# Tuning a nanobody against a DNA polymerase V subunit

The target is the autoproteolytic subunit of translesion error-prone DNA polymerase V from Alphaproteobacteria.

Target sequence: MLDSISYIGPIHSGLALSLPLAPSKVHCGFPSAAEDWLEDKLDLNQKLIKSPSSTFLFRVEGESMTGVGINDGDLLIVDRSIMPKHGKVVVAMVGGDMTVKRLNLKSNPPQLDPANPHFKSITEEFTVWGVVTSSITEL

Starting nanobody, numbered sequentially along the chain: QVQLQESGGGLVQPGGSLRLSCAASGDISRILLTGWYRQSPGKQRELVATIDFEGNANHVYSVKGRFTISRENAKNAWYLQMNSLKPEDTGVYYCHALLAFGRNSWGQGTQVTVSS

Here is the predicted structure of the unmutated complex.
């Protein structure tokens, strides 16, 4: 079965949205009451998007990458400013089609590997389009 | 936008040696992996060897021990030292660069002929 992804679009800048982040578990007792109320804040765009002008969204259509937690219907955050390296999860083009796979630069020939044993590696010529930095699963 | 230029092919007797060179120019920062492929008469183009910028090389089984790929980062150049050449090594040799974010680059090819 073929596996694919759908291009959604570039990341758009918006207003900063800092949300409370629950404190981490503490391994020792607290030294003061002020630390009990300390509230970290997190803007998800700032956390997940390091280079907005080079970052794009895709939708996953298939199951070839479930072994790395990328499921059918997930959003992928894809950054074109990151140099692909062996072992990275990438969006690649094969014969005009886009797919998400693990980049294998150590095989002969270089290939694109699924993270699901029911799928085969792609040994045809490919072009790396961008590096996947995050996936988002809606439950 | 990466251009590759090969040199070093030719006619050689069995058991002889040749050294192929490939020089890259243009947007070389996008190069992920370099290699040499060859195409024998009547066959599809096949991989011979690859090397990354850290110097990690891979050679296909049929050339292990006889061919050595190497690179010279300062010159953006890669080499294929071919020793103990056999008639079955005859073909057109192409240097290749796998690029981030664009079509891969191929050289024009250089003929290697191994015959007595």

All structures and binding effects here are computed predictions, not measurements.

## The tip of CDR3

The first step is F to I at position 101. The binder's F101 rests against target residues R80, P84, W129 and G130, and its backbone hydrogen bonds to that of target V128. Is the variant predicted to bind more strongly or more weakly than the starting design?

Far more weakly. It cannot be placed on the target with confidence, so the starting design remains the incumbent, the best so far. A short, branched side chain probably cannot cover the surface that a flat aromatic ring does.

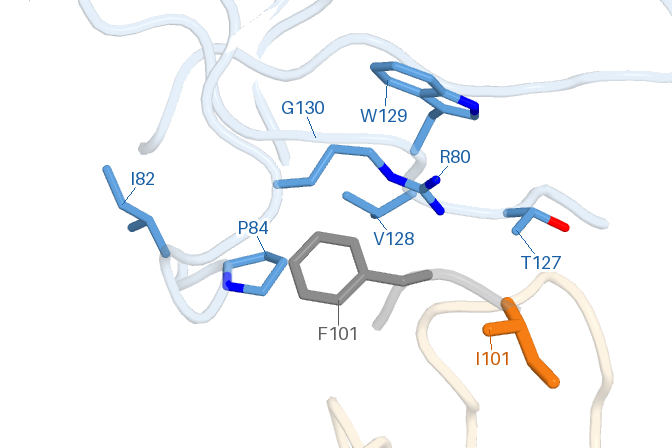
F to I at position 101, with the old side chain gray, the new one orange and target residues, including R80, P84, V128 and W129, blue. In every panel, a dashed line is a polar contact in that particular model; the description keeps to bonds found in a majority of the models.

The next step is F to W at position 101, replacing the same ring beside target R80, P84, W129 and G130. Does it hurt predicted binding?

No, it helps, and W101 joins the incumbent. The tryptophan keeps the backbone hydrogen bond to target V128 and lies against M83 and P84. Elsewhere, binder L98 gains contact with target P110, while binder N104 loses its hydrogen bond to the backbone of target F126. The broader ring likely suits the nonpolar methionine and proline surface.

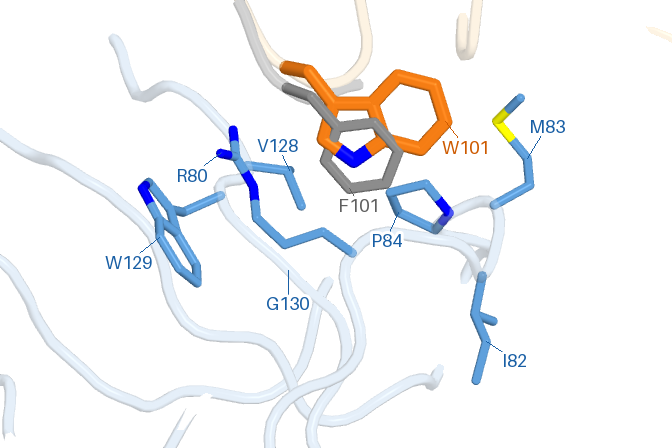
F to W at position 101, with target R80, M83, P84, V128 and W129.

Next door, binder G102 only grazes target T127. With G to S at position 102, would you expect a stronger or weaker binder?

Much stronger in the prediction, so S102 is carried forward. The serine merely brushes target T127 and V128, too little to explain the gain. One possibility is that replacing flexible glycine steadies the loop in its binding shape.

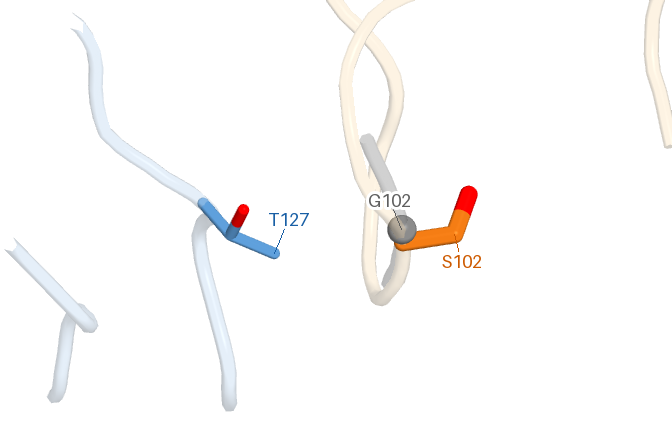
G to S at position 102, beside target T127.

The methyl group of binder A100 sits against target P84. Good or bad for predicted binding: A to S at position 100?

Very bad. No reliable bound arrangement emerges, and A100 stays. Serine is barely larger, so the likely cost is a hydroxyl pressed against a proline ring that offers it no hydrogen bond.

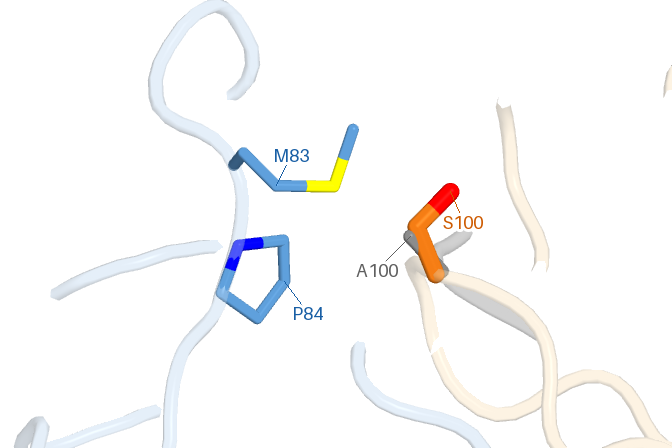
A to S at position 100, laid onto the earlier design's pose, with target M83 and P84.

This step pairs A to F at position 100 with R to K at position 103. Binder A100 contacts target P84, while binder R103 skims target T127. Is predicted binding increased, decreased or unchanged?

Decreased, and the incumbent holds. F100 spreads across target R80, I82, M83, P84, V128, W129 and G130, K103 still skims T127, and binder L32 reaches target V128. However, binder N58 loses its hydrogen bond to target K106, and binder L98 leaves target L105 and P110. The bulky ring may shift the whole nanobody, though neither substitution is tested alone. A longer list of neighbours need not mean a better fit.

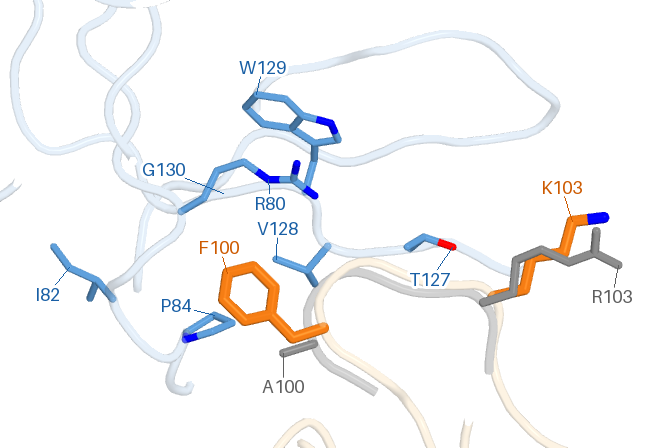
A to F at position 100 and R to K at position 103, with target R80, P84, T127 and W129.

## CDR2 and the middle of CDR3

Now come N to E at position 58 and L to V at position 99. Binder N58 hydrogen bonds to the backbone of target K106, and binder L99 lightly meets target V128. Is the modelled variant a stronger or weaker binder than the incumbent?

A far weaker one, and both substitutions are dropped. E58 only grazes target K106 and N108, and V99 has no lasting contact. Binder L98 loses target L105 and P110, while binder N104 gains target E125. Glutamate's side chain cannot donate a hydrogen bond as asparagine's can, which may matter, but the valine could share the blame.

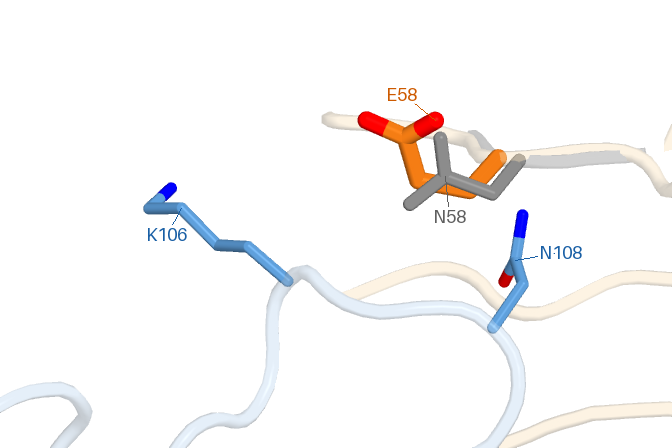
N to E at position 58, with target K106 and N108.

In the incumbent, W101 lies against target R80, M83 and P84 and pairs its backbone with V128. Does W to Y at position 101 hurt predicted binding?

Yes, it does, so W101 stays. Tyrosine keeps the backbone pairing, contacts target R80, P84, V128, W129 and G130, and adds a hydrogen bond to the backbone of I82. It gives up target M83, and binder L98 slips off target L105 and P110. Of the residues tried here, only tryptophan settles against M83, suggesting that this coverage is worth more than the added bond.

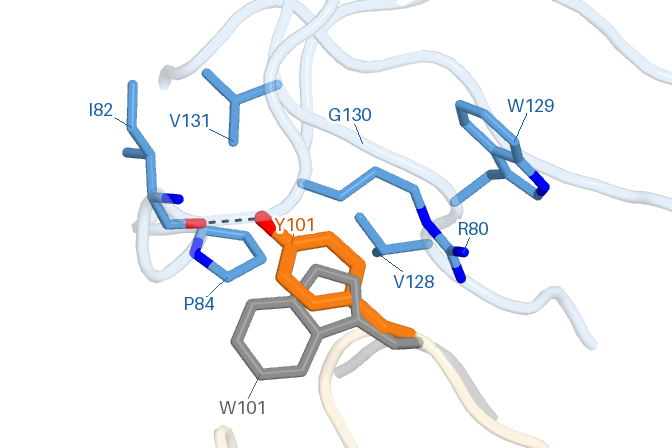
W to Y at position 101, with target R80, I82, P84, V128 and W129.

## The leucines of CDR3 and CDR1

Binder L98 nestles among target L105, P110 and F126. Would L to W at position 98 give a stronger or weaker predicted binder?

Weaker, and the incumbent stands. Of those partners, W98 keeps only P110. The rigid double ring is probably too large for this hydrophobic patch.

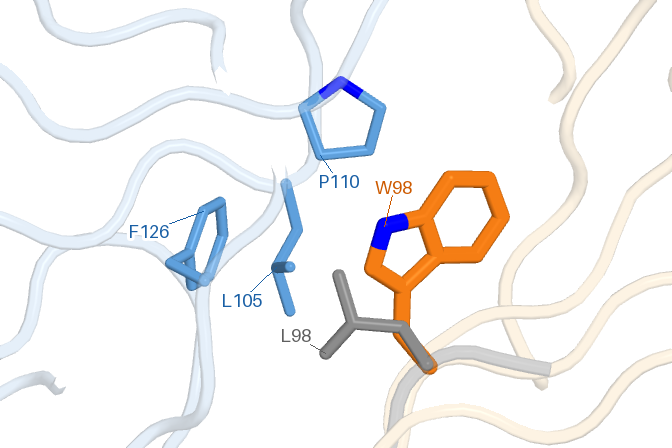
L to W at position 98, with target L105, P110 and F126.

In CDR1, binder L32 leans on target M83 and P84. Is L to I at position 32 good or bad for modelled binding?

Neither: it comes out about the same, and L32 is kept. I32 touches target P84 and L105, while binder L98 loses target L105 and P110. A similar hydrophobic side chain seems to trade one set of contacts for another. Losing those L98 contacts is evidently not always costly.

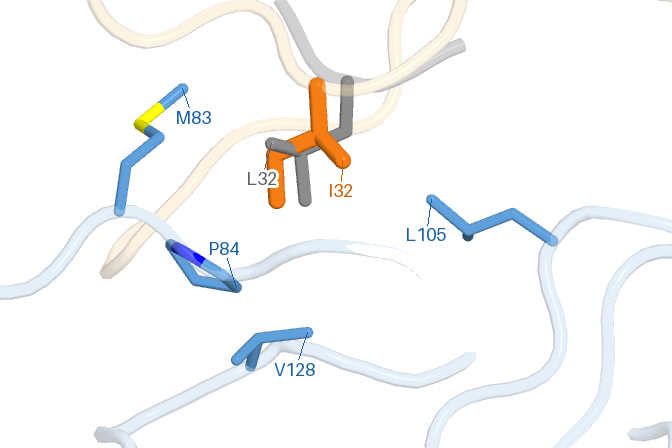
L to I at position 32, with target M83, P84, L105 and V128.

Back at binder L98, with its target partners L105, P110 and F126, the step is L to H at position 98. Does predicted binding rise, fall or stay level?

It falls sharply, leaving no trustworthy model of the complex, and the substitution is discarded. Histidine's polar ring likely finds little to hydrogen bond with among these oily side chains.

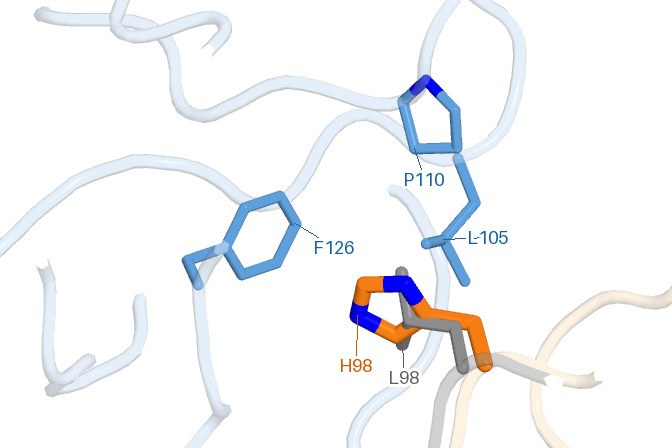
L to H at position 98, with target L105, P110 and F126.

## Polar contacts around the interface

This step combines S to N at position 29 with N to D at position 58. Binder S29 brushes target M83, and binder N58 bonds to the backbone of target K106. Which describes the prediction, a stronger binder or a weaker one?

A weaker one, so neither is kept. N29 still just brushes M83, while D58 hydrogen bonds to target N108 instead of K106. Like glutamate, aspartate lacks a side-chain donor for a backbone carbonyl. That is a plausible cause, although both acids are tested only alongside another substitution.

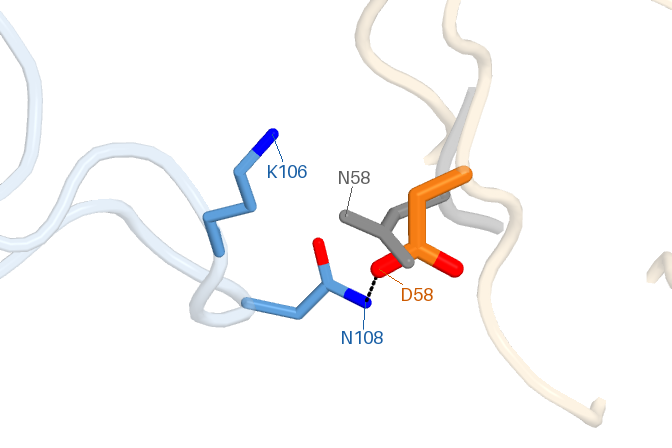
N to D at position 58, with target K106 and N108.

Binder N104 makes only glancing contact with target E125 and F126. Is N to K at position 104 expected to hurt binding?

Yes, badly. The variant has no dependable placement on the target, and N104 remains. Lysine might look like a natural partner for E125, and the contacts do not explain the loss. Perhaps asparagine helps shape CDR3.

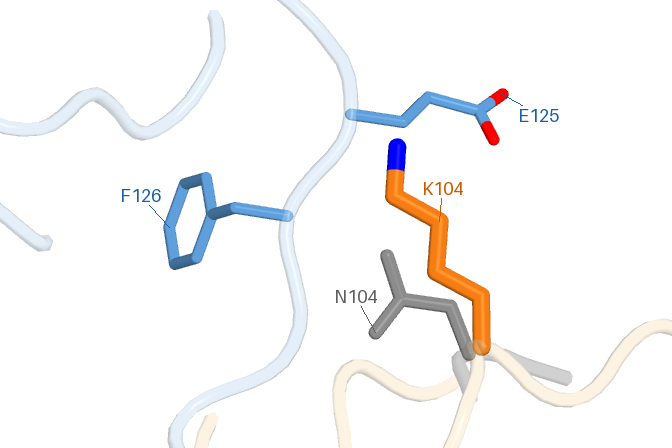
N to K at position 104, with target E125 and F126.

## Side chains facing target M83 and P110

Next are S to Y at position 29 and L to P at position 32. Binder S29 skims target M83, and binder L32 rests on target M83 and P84. Would you call the modelled result stronger or weaker?

Much weaker, with no convincing bound structure, so the incumbent is unchanged. Proline removes leucine's reach and constrains the backbone, which could distort CDR1, but the bulky tyrosine may contribute too.

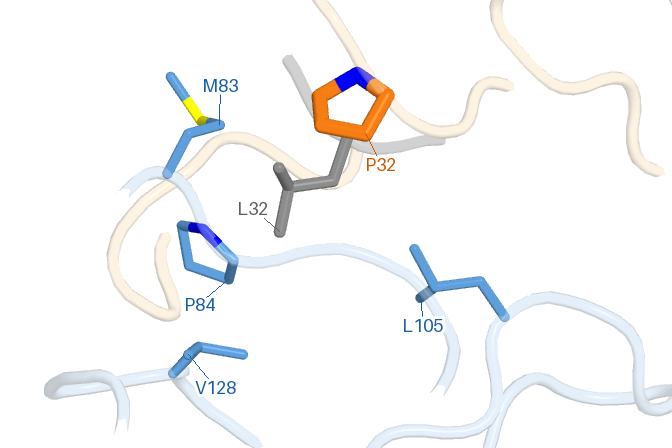
L to P at position 32, laid onto the earlier design's pose, with target M83, P84, L105 and V128.

Another pair follows: S to D at position 29 and L to I at position 98. Binder S29 grazes target M83, while binder L98 contacts target L105, P110 and F126. Good or bad for predicted binding?

Good, and both enter the incumbent. D29 still only grazes M83. I98 keeps P110 and F126 but not L105, and binder N104 now rests against target E125. Isoleucine preserves the compact, nonpolar character that tryptophan and histidine do not, which may suit the patch. Still, the contacts offer no clear explanation, and the gain could come from either substitution.

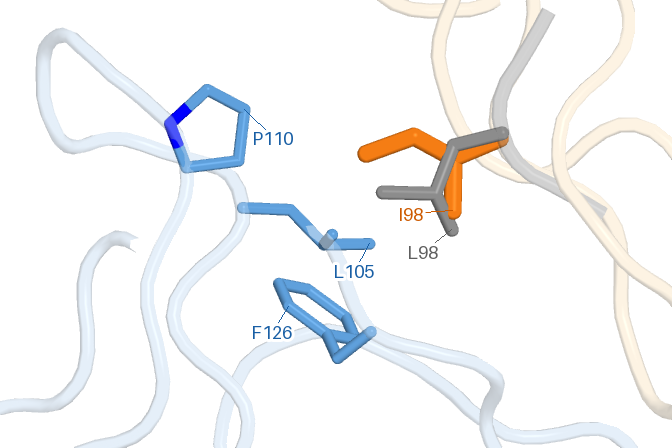
L to I at position 98, with target L105, P110 and F126.

In CDR2, binder T50 sits against target P110. Does T to M at position 50 increase predicted binding, decrease it or leave it unchanged?

It decreases it, so T50 stays. M50 keeps P110 and also reaches target N108, so lost contacts are not the explanation. The longer, flexible side chain may crowd this spot or be costly to hold still.

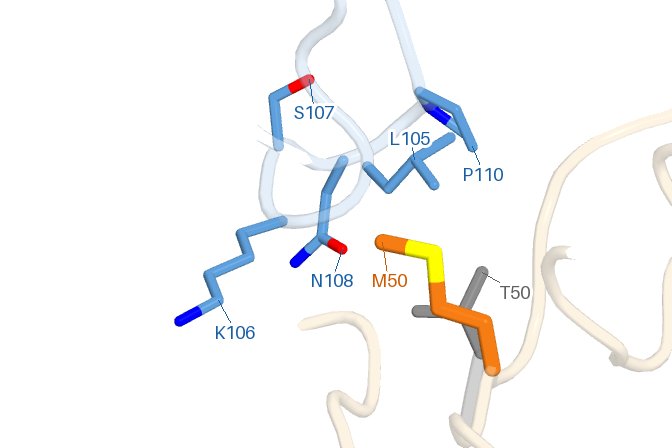
T to M at position 50, with target L105, K106, N108 and P110.

## What this target wants from a binder

The best design overall carries S to D at position 29, L to I at position 98, F to W at position 101 and G to S at position 102. It is predicted to bind far better than the start, with a confidently modelled interface.

Final sequence: QVQLQESGGGLVQPGGSLRLSCAASGDIDRILLTGWYRQSPGKQRELVATIDFEGNANHVYSVKGRFTISRENAKNAWYLQMNSLKPEDTGVYYCHAILAWSRNSWGQGTQVTVSS

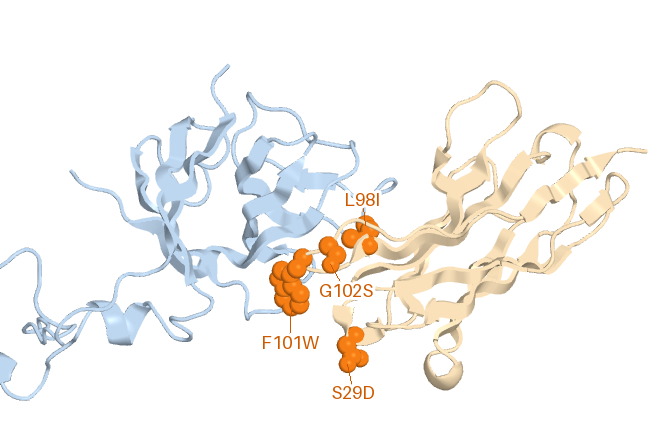
The whole final complex, with the target pale blue, the binder pale orange and the side chains that differ from the start as orange spheres.

The predictions favor covering two largely nonpolar patches. Around target M83 and P84, they prefer tryptophan at binder position 101, its backbone paired with target V128, flanked by a small alanine at 100 and serine rather than glycine at 102. Leucine or isoleucine serves at binder position 32.

Around target P110 and F126, they favor a medium aliphatic residue at binder position 98 and a compact threonine at 50. Binder L33 and L47, never varied, add contact with the target loop from L105 to P110. Asparagine is preferred at binder position 104, and apparently at 58, where it bonds to the backbone of target K106. Aspartate is accommodated at binder position 29.

The predictions argue against isoleucine at binder position 101, polar residues at 98 or 100, extra bulk at 50 or 98, and lysine at 104. On the less certain evidence of paired substitutions, they also disfavor phenylalanine at 100, acids at 58, and proline at 32 together with tyrosine at 29.